# Editing an antibody Fv against a ribbon-helix-helix protein

The starting design was an antibody Fv modelled against a ribbon-helix-helix domain-containing protein from Hyphomicrobiales.

Target: MTIRKRSVSIAGHRTSFSLEDPFLEELKNLADRRGVSFAALVRTIDAKRPPDTNLSSALRLTVLDDLKARCNAATENATSVPGDAPSQPSGSRSGTSPSS

Starting design: VH: QVQLVESGGGVVQPGRSLRLSCAASGFTFSKYAMHWVRQAPGKGLEWVAVMDTVGTWSDYVDSVKGRFTISRDNSKNTLYLQMNRLRAEDTAVYYCARVVLEYDPEIDDYLGPSMDVWGQGTTVTVSS VL: DIQMTQSPSSLSASVGDRVTITCRASQGFDDGLGWYQQKPGKAPKRLIYAVSNLASGVPSRFSGSGSGTEFTLTISSVQPEDFVTYYCLQTVERPWTFGGGTKVEIK

Here is the predicted structure of the unmutated complex.
């Protein structure tokens, strides 16, 4: 497991965070799916994160929320009427917090 | 030929609904995030909504949140905009647009996104 | 949100003139600024992406520059087909926002 310090330019300022490579890869894939740059994705997550959540944690939680939303969409597509895709998964929709 | 063709516009009364479609051809539709942009008569361009490549995430300009729903069907190469509770200020030409991130070999990375292909637009008029 | 203030709202020029159009952002960014041309009754067409990159098939008389909060589109020698409307667009932060447009008119 490799944690590497990363930085991006946000509004003319450098912003740093630390992520393991699998999380970084998932965030890059997420940016690609949304059609935005990686820096723009990080900028958005930083701007919207709760004040008690540091950026690296907010980024990891975003990966978790994205994976949960894609898992739920796959289940709903298998059982639902075509065209009922979830259109706005909420980042605040986490129904279960891991206790560990 | 890469092409986007919108349809479904018309004249409706306030409070009614319309569903716009954007048919894509000439490219792998499922590889691209898709957007709606509108233009009121005699006015500038306004970004409306985005749908990701897979159909699971979207976002909207505040003025349409809760009223408009963007969606896509990758098996039909079609983007949709469901517009509910229409208002007079929603009167506009509605364009769909494809977004691309261009690769820059000098930095070995992708540059910021831009709208490289636009449809011809479909007109929505909301009037009493 | 990032507001884009585009100036001038209109300008008059003669064929062969150099034309400069400016967009100013309420917050700074390094890329994600594009320029689009719109002819009357037609969809916009991409001219410039990522501040300074010329889109395929766009004449070399168009160029883009800028950084931080100020970005410019330059037409080095205006041609008859260029007397149309131009918009900038920032794609750094949702909502994505266009400048108010600049109509280039024949003098």

H: and L: mark heavy- and light-chain residues, numbered sequentially along each chain, and unprefixed residues belong to the target. Structures and outcomes were all computed, with binding changes reflecting a model's assessment of each interface rather than any measurement.

CDR-H2 lay against the helical arginines R33 and R34, while H:L101 in CDR-H3 rested on the following loop at G35 and V36. The light chain met R43 through a hydrogen bond from L:Q27, packing from L:V92 and a salt bridge from L:E93. L:R94 sat near the like charges of R34 and K48. Each round was compared with the best design up to that point, called the parent sequence.

## Round 1: H:A33S + L:F29T

H:A33 in CDR-H1 grazed R33, R34 and G35, and L:F29 in CDR-L1 brushed R43. Per the model, the pair probably lowered affinity sharply, so it was dropped.

No reliable pose emerged. Such light contacts explained little, though losing the phenylalanine may have loosened its loop.

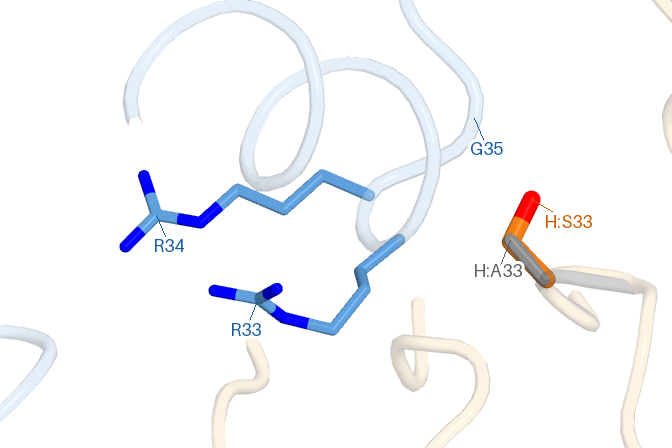
H:A33S beside R33, R34 and G35, with the old side chain gray, the new one orange and target residues blue. These views use one predicted model apiece and draw its polar contacts as dashes; the text counts only contacts that most of the models share.

## Round 2: H:T56Y + H:S58Y

In CDR-H2, H:T56 lightly touched R70, A73 and P86, while H:S58 hydrogen-bonded to the S87 backbone. The predicted call on two tyrosines here was far worse, and the parent sequence stayed.

The model could not place the variant with confidence. Two large rings may have crowded a loop already close to the target.

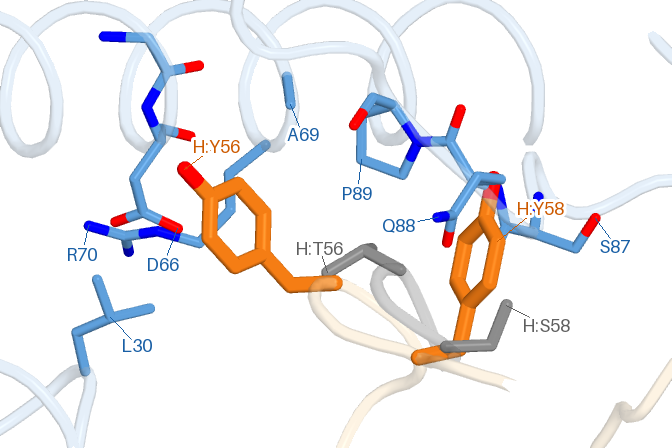
H:T56Y + H:S58Y near A69, R70 and S87.

## Round 3: H:L101Q + L:G28I

H:L101 lay against G35 and V36, and L:G28 in CDR-L1 skimmed A11 and R43. One would have expected this variant to bind more weakly than the parent sequence, which was retained.

In a shifted pose, H:Q101 still leaned on V36 and hydrogen-bonded to the backbones of V36 and G95, while L:I28 met A11. These new bonds may not have repaid the cost of burying a polar amide, or the loss of glycine may have strained CDR-L1.

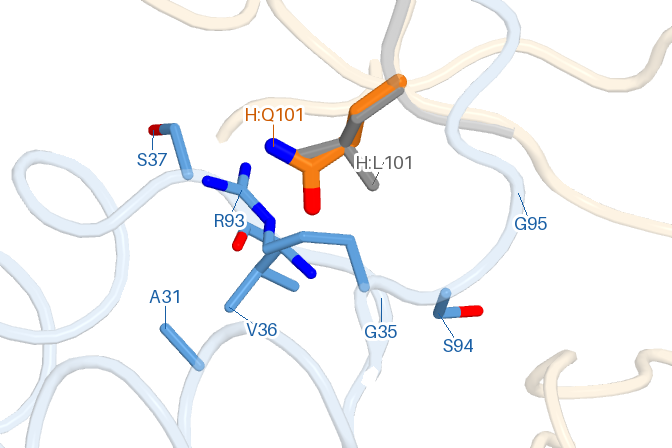
H:L101Q near G35, V36 and G95.

## Round 4: H:T53S + H:V54Y

Both CDR-H2 residues packed against R33, and H:T53 also shared a backbone-to-backbone hydrogen bond with it. Per the model, the edits probably boosted affinity, and both entered the parent sequence.

The pose shifted. H:S53 kept the backbone bond without the packing, and H:Y54 lay against R70 on another helix. H:T56 gained A69 and H:L101 gained S37, while L:V92 left R43 and L:R94 moved away from R34. An aromatic ring suits arginine's long, flat-tipped side chain, which may have helped, but neither edit was tested alone.

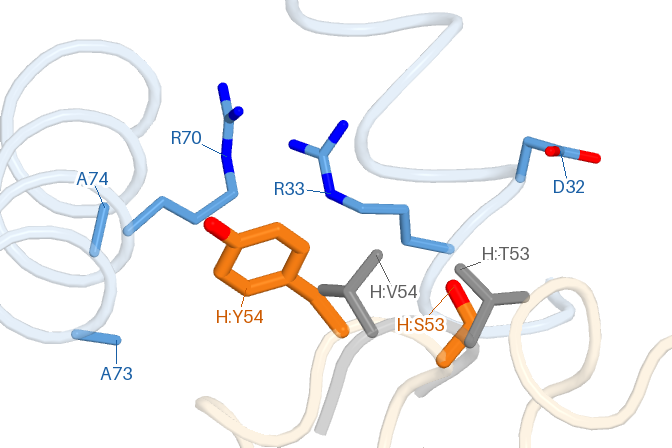
H:T53S + H:V54Y near R33, R70 and A73.

## Round 5: H:D52T + L:F29L

H:D52 in CDR-H2 rested against R34, and L:F29 now only grazed A11. The computed call was far worse, and neither edit was kept.

There was no dependable pose to inspect. Removing a negative charge beside an arginine was a plausible cost, although the smaller residue at L:29 could also have mattered.

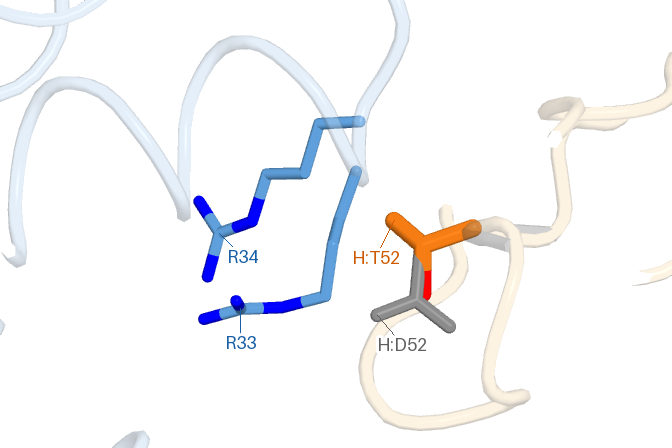
H:D52T beside R33 and R34.

## Round 6: H:S53L + H:T56I

H:S53 held the backbone bond to R33, and H:T56 sat against A69 and R70. The variant was expected to bind far more weakly than the parent sequence and was discarded.

Its placement was uncertain. Both edits replaced small hydroxyl-bearing residues with larger hydrophobic ones, which perhaps kept CDR-H2 from approaching the helices closely.

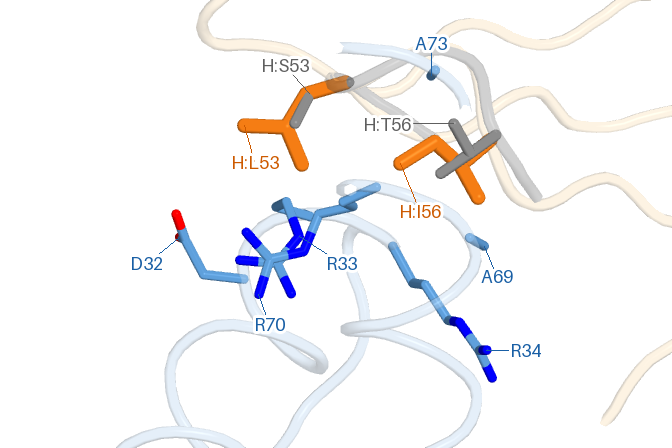
H:S53L + H:T56I near R33, A69 and R70.

## Round 7: H:D52A + H:Y54M

H:D52 contacted R34 and H:Y54 contacted R70. Per the model, replacing both probably reduced affinity greatly, leaving the parent sequence in place.

No convincing complex formed. The pair removed an acid and an aromatic ring, both natural partners for arginine, and either loss might have been responsible.

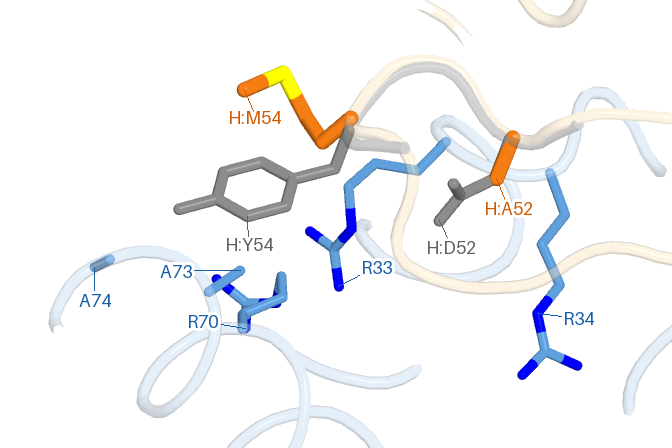
H:D52A + H:Y54M near R33, R34 and R70.

## Round 8: H:D52M + H:L101K

H:D52 lay on R34, and H:L101 covered the loop from G35 to S37. The predicted verdict was far worse, so the edits were set aside.

The model settled on no trustworthy pose. Removing an acid and adding a lysine made the binder more positive opposite an arginine-rich surface, a likely mismatch.

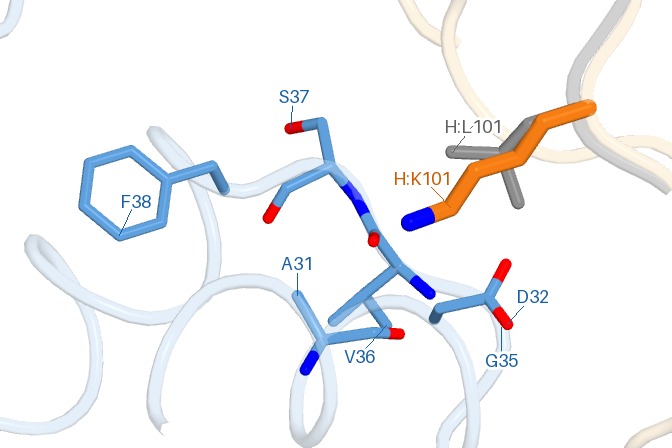
H:L101K near G35, V36 and S37.

## Round 9: H:Y54T + H:S58T

H:Y54 rested on R70, while H:S58 no longer had a consistent target contact. One would have expected much weaker binding than with the parent sequence, and the pair was not adopted.

The pose moved, with H:T54 touching R33 and Q88 instead of R70. H:T58 still made no lasting contact, so losing the tyrosine's reach seemed the likelier cause.

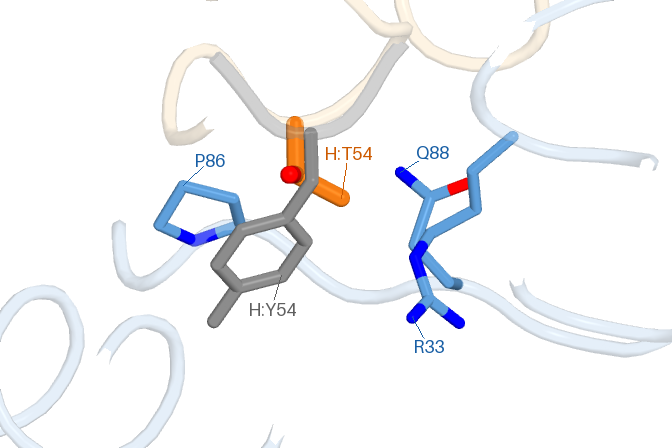
H:Y54T near R33, P86 and Q88.

## Round 10: H:A33S + H:T56I

H:A33 now packed against R34, and H:T56 against A69 and R70. Per the model, this combination probably cut affinity steeply, and the parent sequence stood.

The pose could not be trusted. Both edits had appeared in earlier unfavorable pairs, so either site might have been sensitive to small changes in size and polarity.

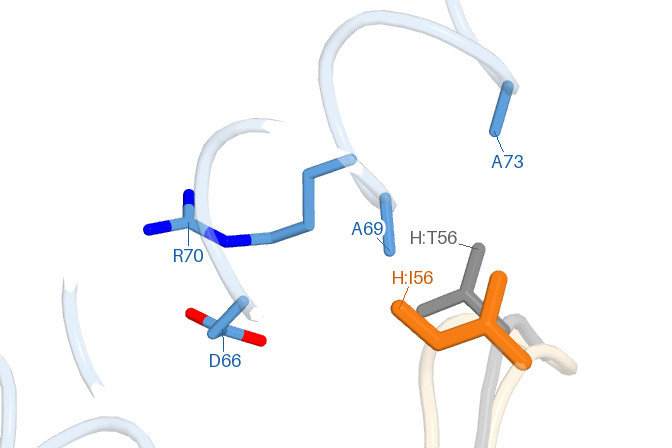
H:T56I near D66, A69 and R70.

## Round 11: H:L101F + L:D30G

H:L101 lay along G35, V36 and S37, and L:D30 in CDR-L1 rested against A11. The model's call was far worse, and nothing was carried forward.

No firm pose was found. A rigid ring may have fitted the target loop less well than leucine, while glycine removed the side chain beside A11 and its negative charge.

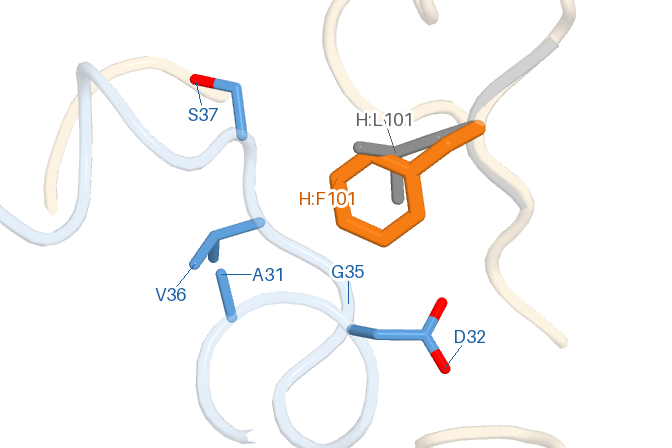
H:L101F near D32, G35 and V36.

## Round 12: L:V92I + L:R94Y

In CDR-L3, L:V92 only brushed A40, and L:R94 remained near the positive K48. The variant was expected to bind more tightly and became the parent sequence.

After a shift in pose, L:I92 packed against R43, while L:Y94 lay on V36 and hydrogen-bonded to the R34 backbone. L:Q27 and the L:G28 backbone gained hydrogen bonds to R43, although H:L101 lost V36. Relief of charge repulsion and closer packing probably contributed, but the edits' shares could not be separated.

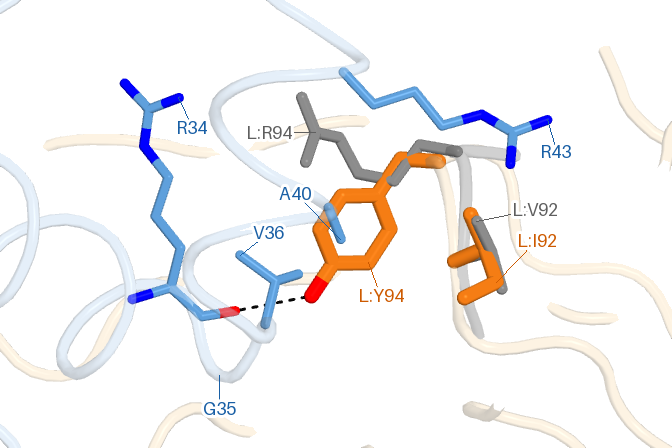
L:V92I + L:R94Y near R34, V36 and R43.

## Round 13: H:V50L + H:Y54I

H:V50 in CDR-H2 grazed R34, and H:Y54 now touched R70, S87 and Q88. Per the model, the edits probably lowered affinity, so neither was retained.

The pose shifted, with H:L50 still only skimming R34 and H:I54 meeting R33 and R70. Merely touching R70 was apparently not enough, consistent with a preference for the broad ring, though H:V50L could also have contributed.

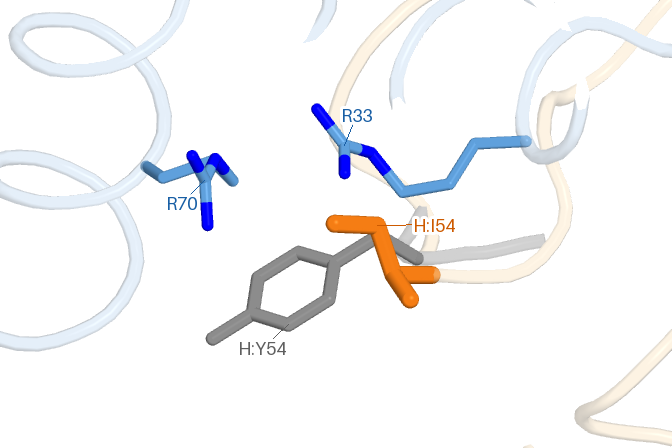
H:Y54I beside R33 and R70.

## Round 14: H:I107K + H:P113G

In CDR-H3, H:I107 had no persistent target contact, while H:P113 pressed against G35. The predicted call was better, and both edits joined the parent sequence.

H:K107 stayed clear of the target and H:G113 only brushed G35, so their own contacts did not explain the gain. In the shifted pose, however, H:L101 regained V36 and added D32. Replacing proline with glycine may have let the loop seat differently, though the lysine's part remained unknown.

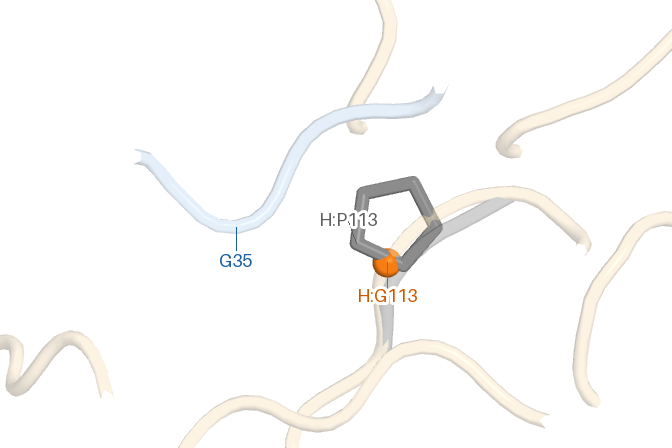
H:P113G beside G35.

## Round 15: H:D52K + L:D31A

H:D52 still lay against R34, and L:D31 in CDR-L1 lightly touched S37. One would have expected far weaker binding from this variant, and the parent sequence was kept.

The Fv took a different pose. H:K52 formed a salt bridge with D65, packed against D84 and hydrogen-bonded to the A85 backbone, while L:A31 grazed G91. Charge reversal beside R34 plausibly disfavored the earlier pose, and the new contacts apparently did not compensate.

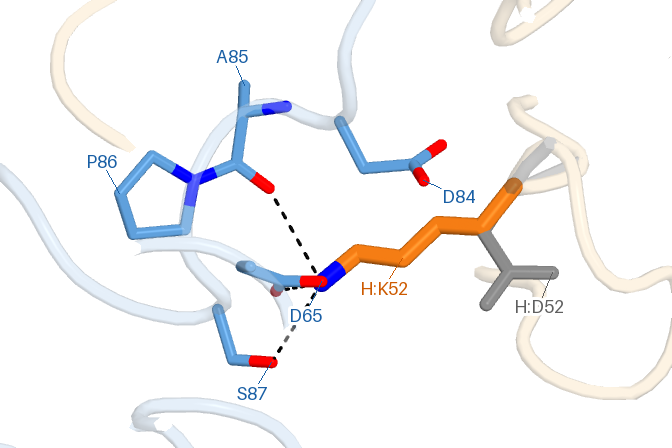
H:D52K near D65, D84 and A85.

## The best design and what the target favored

The round 14 variant was best overall, carrying H:T53S + H:V54Y + H:I107K + H:P113G + L:V92I + L:R94Y. It had a confidently modelled interface and was predicted to bind far better than the start.

Final design: VH: QVQLVESGGGVVQPGRSLRLSCAASGFTFSKYAMHWVRQAPGKGLEWVAVMDSYGTWSDYVDSVKGRFTISRDNSKNTLYLQMNRLRAEDTAVYYCARVVLEYDPEKDDYLGGSMDVWGQGTTVTVSS VL: DIQMTQSPSSLSASVGDRVTITCRASQGFDDGLGWYQQKPGKAPKRLIYAVSNLASGVPSRFSGSGSGTEFTLTISSVQPEDFVTYYCLQTIEYPWTFGGGTKVEIK

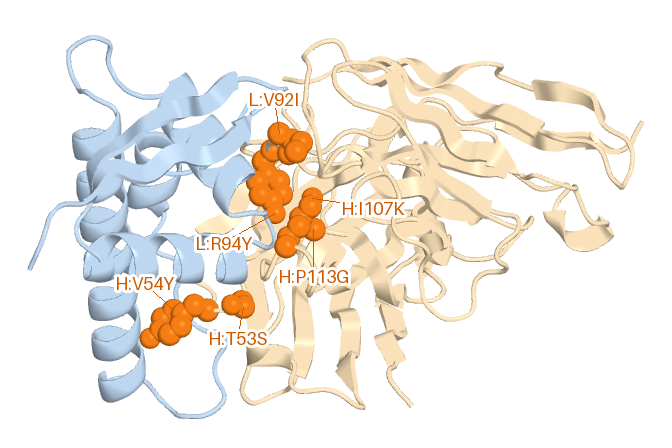
The whole final complex, with the target pale blue, the binder pale orange and side chains that differ from the start as orange spheres.

The predictions favored a binder wrapped around R33 through V36. H:A33, H:D52 and H:W57 packed against R34, and H:S53 bonded to the R33 backbone. H:V99 met G35, and H:L101 covered D32, G35 and V36. L:Y94 combined packing on V36 with a bond to the R34 backbone. On one flank, H:Y54 and H:T56 met R70 and A69. On the other, L:Q27, L:G28 and L:I92 held R43, while L:D30 touched A11 and bonded to the G12 backbone.

Because edits always came in pairs, the preferences at single positions remained inferences. The model favored aspartate at H:52, tyrosines at H:54 and L:94, leucine at H:101 and isoleucine at L:92. It also favored small residues at H:33, H:53 and H:56, and possibly flexibility at H:113. It disfavored variants that removed the H:52 acid, added bulk at H:53 or H:56, or put positive charge directly against this arginine-rich face.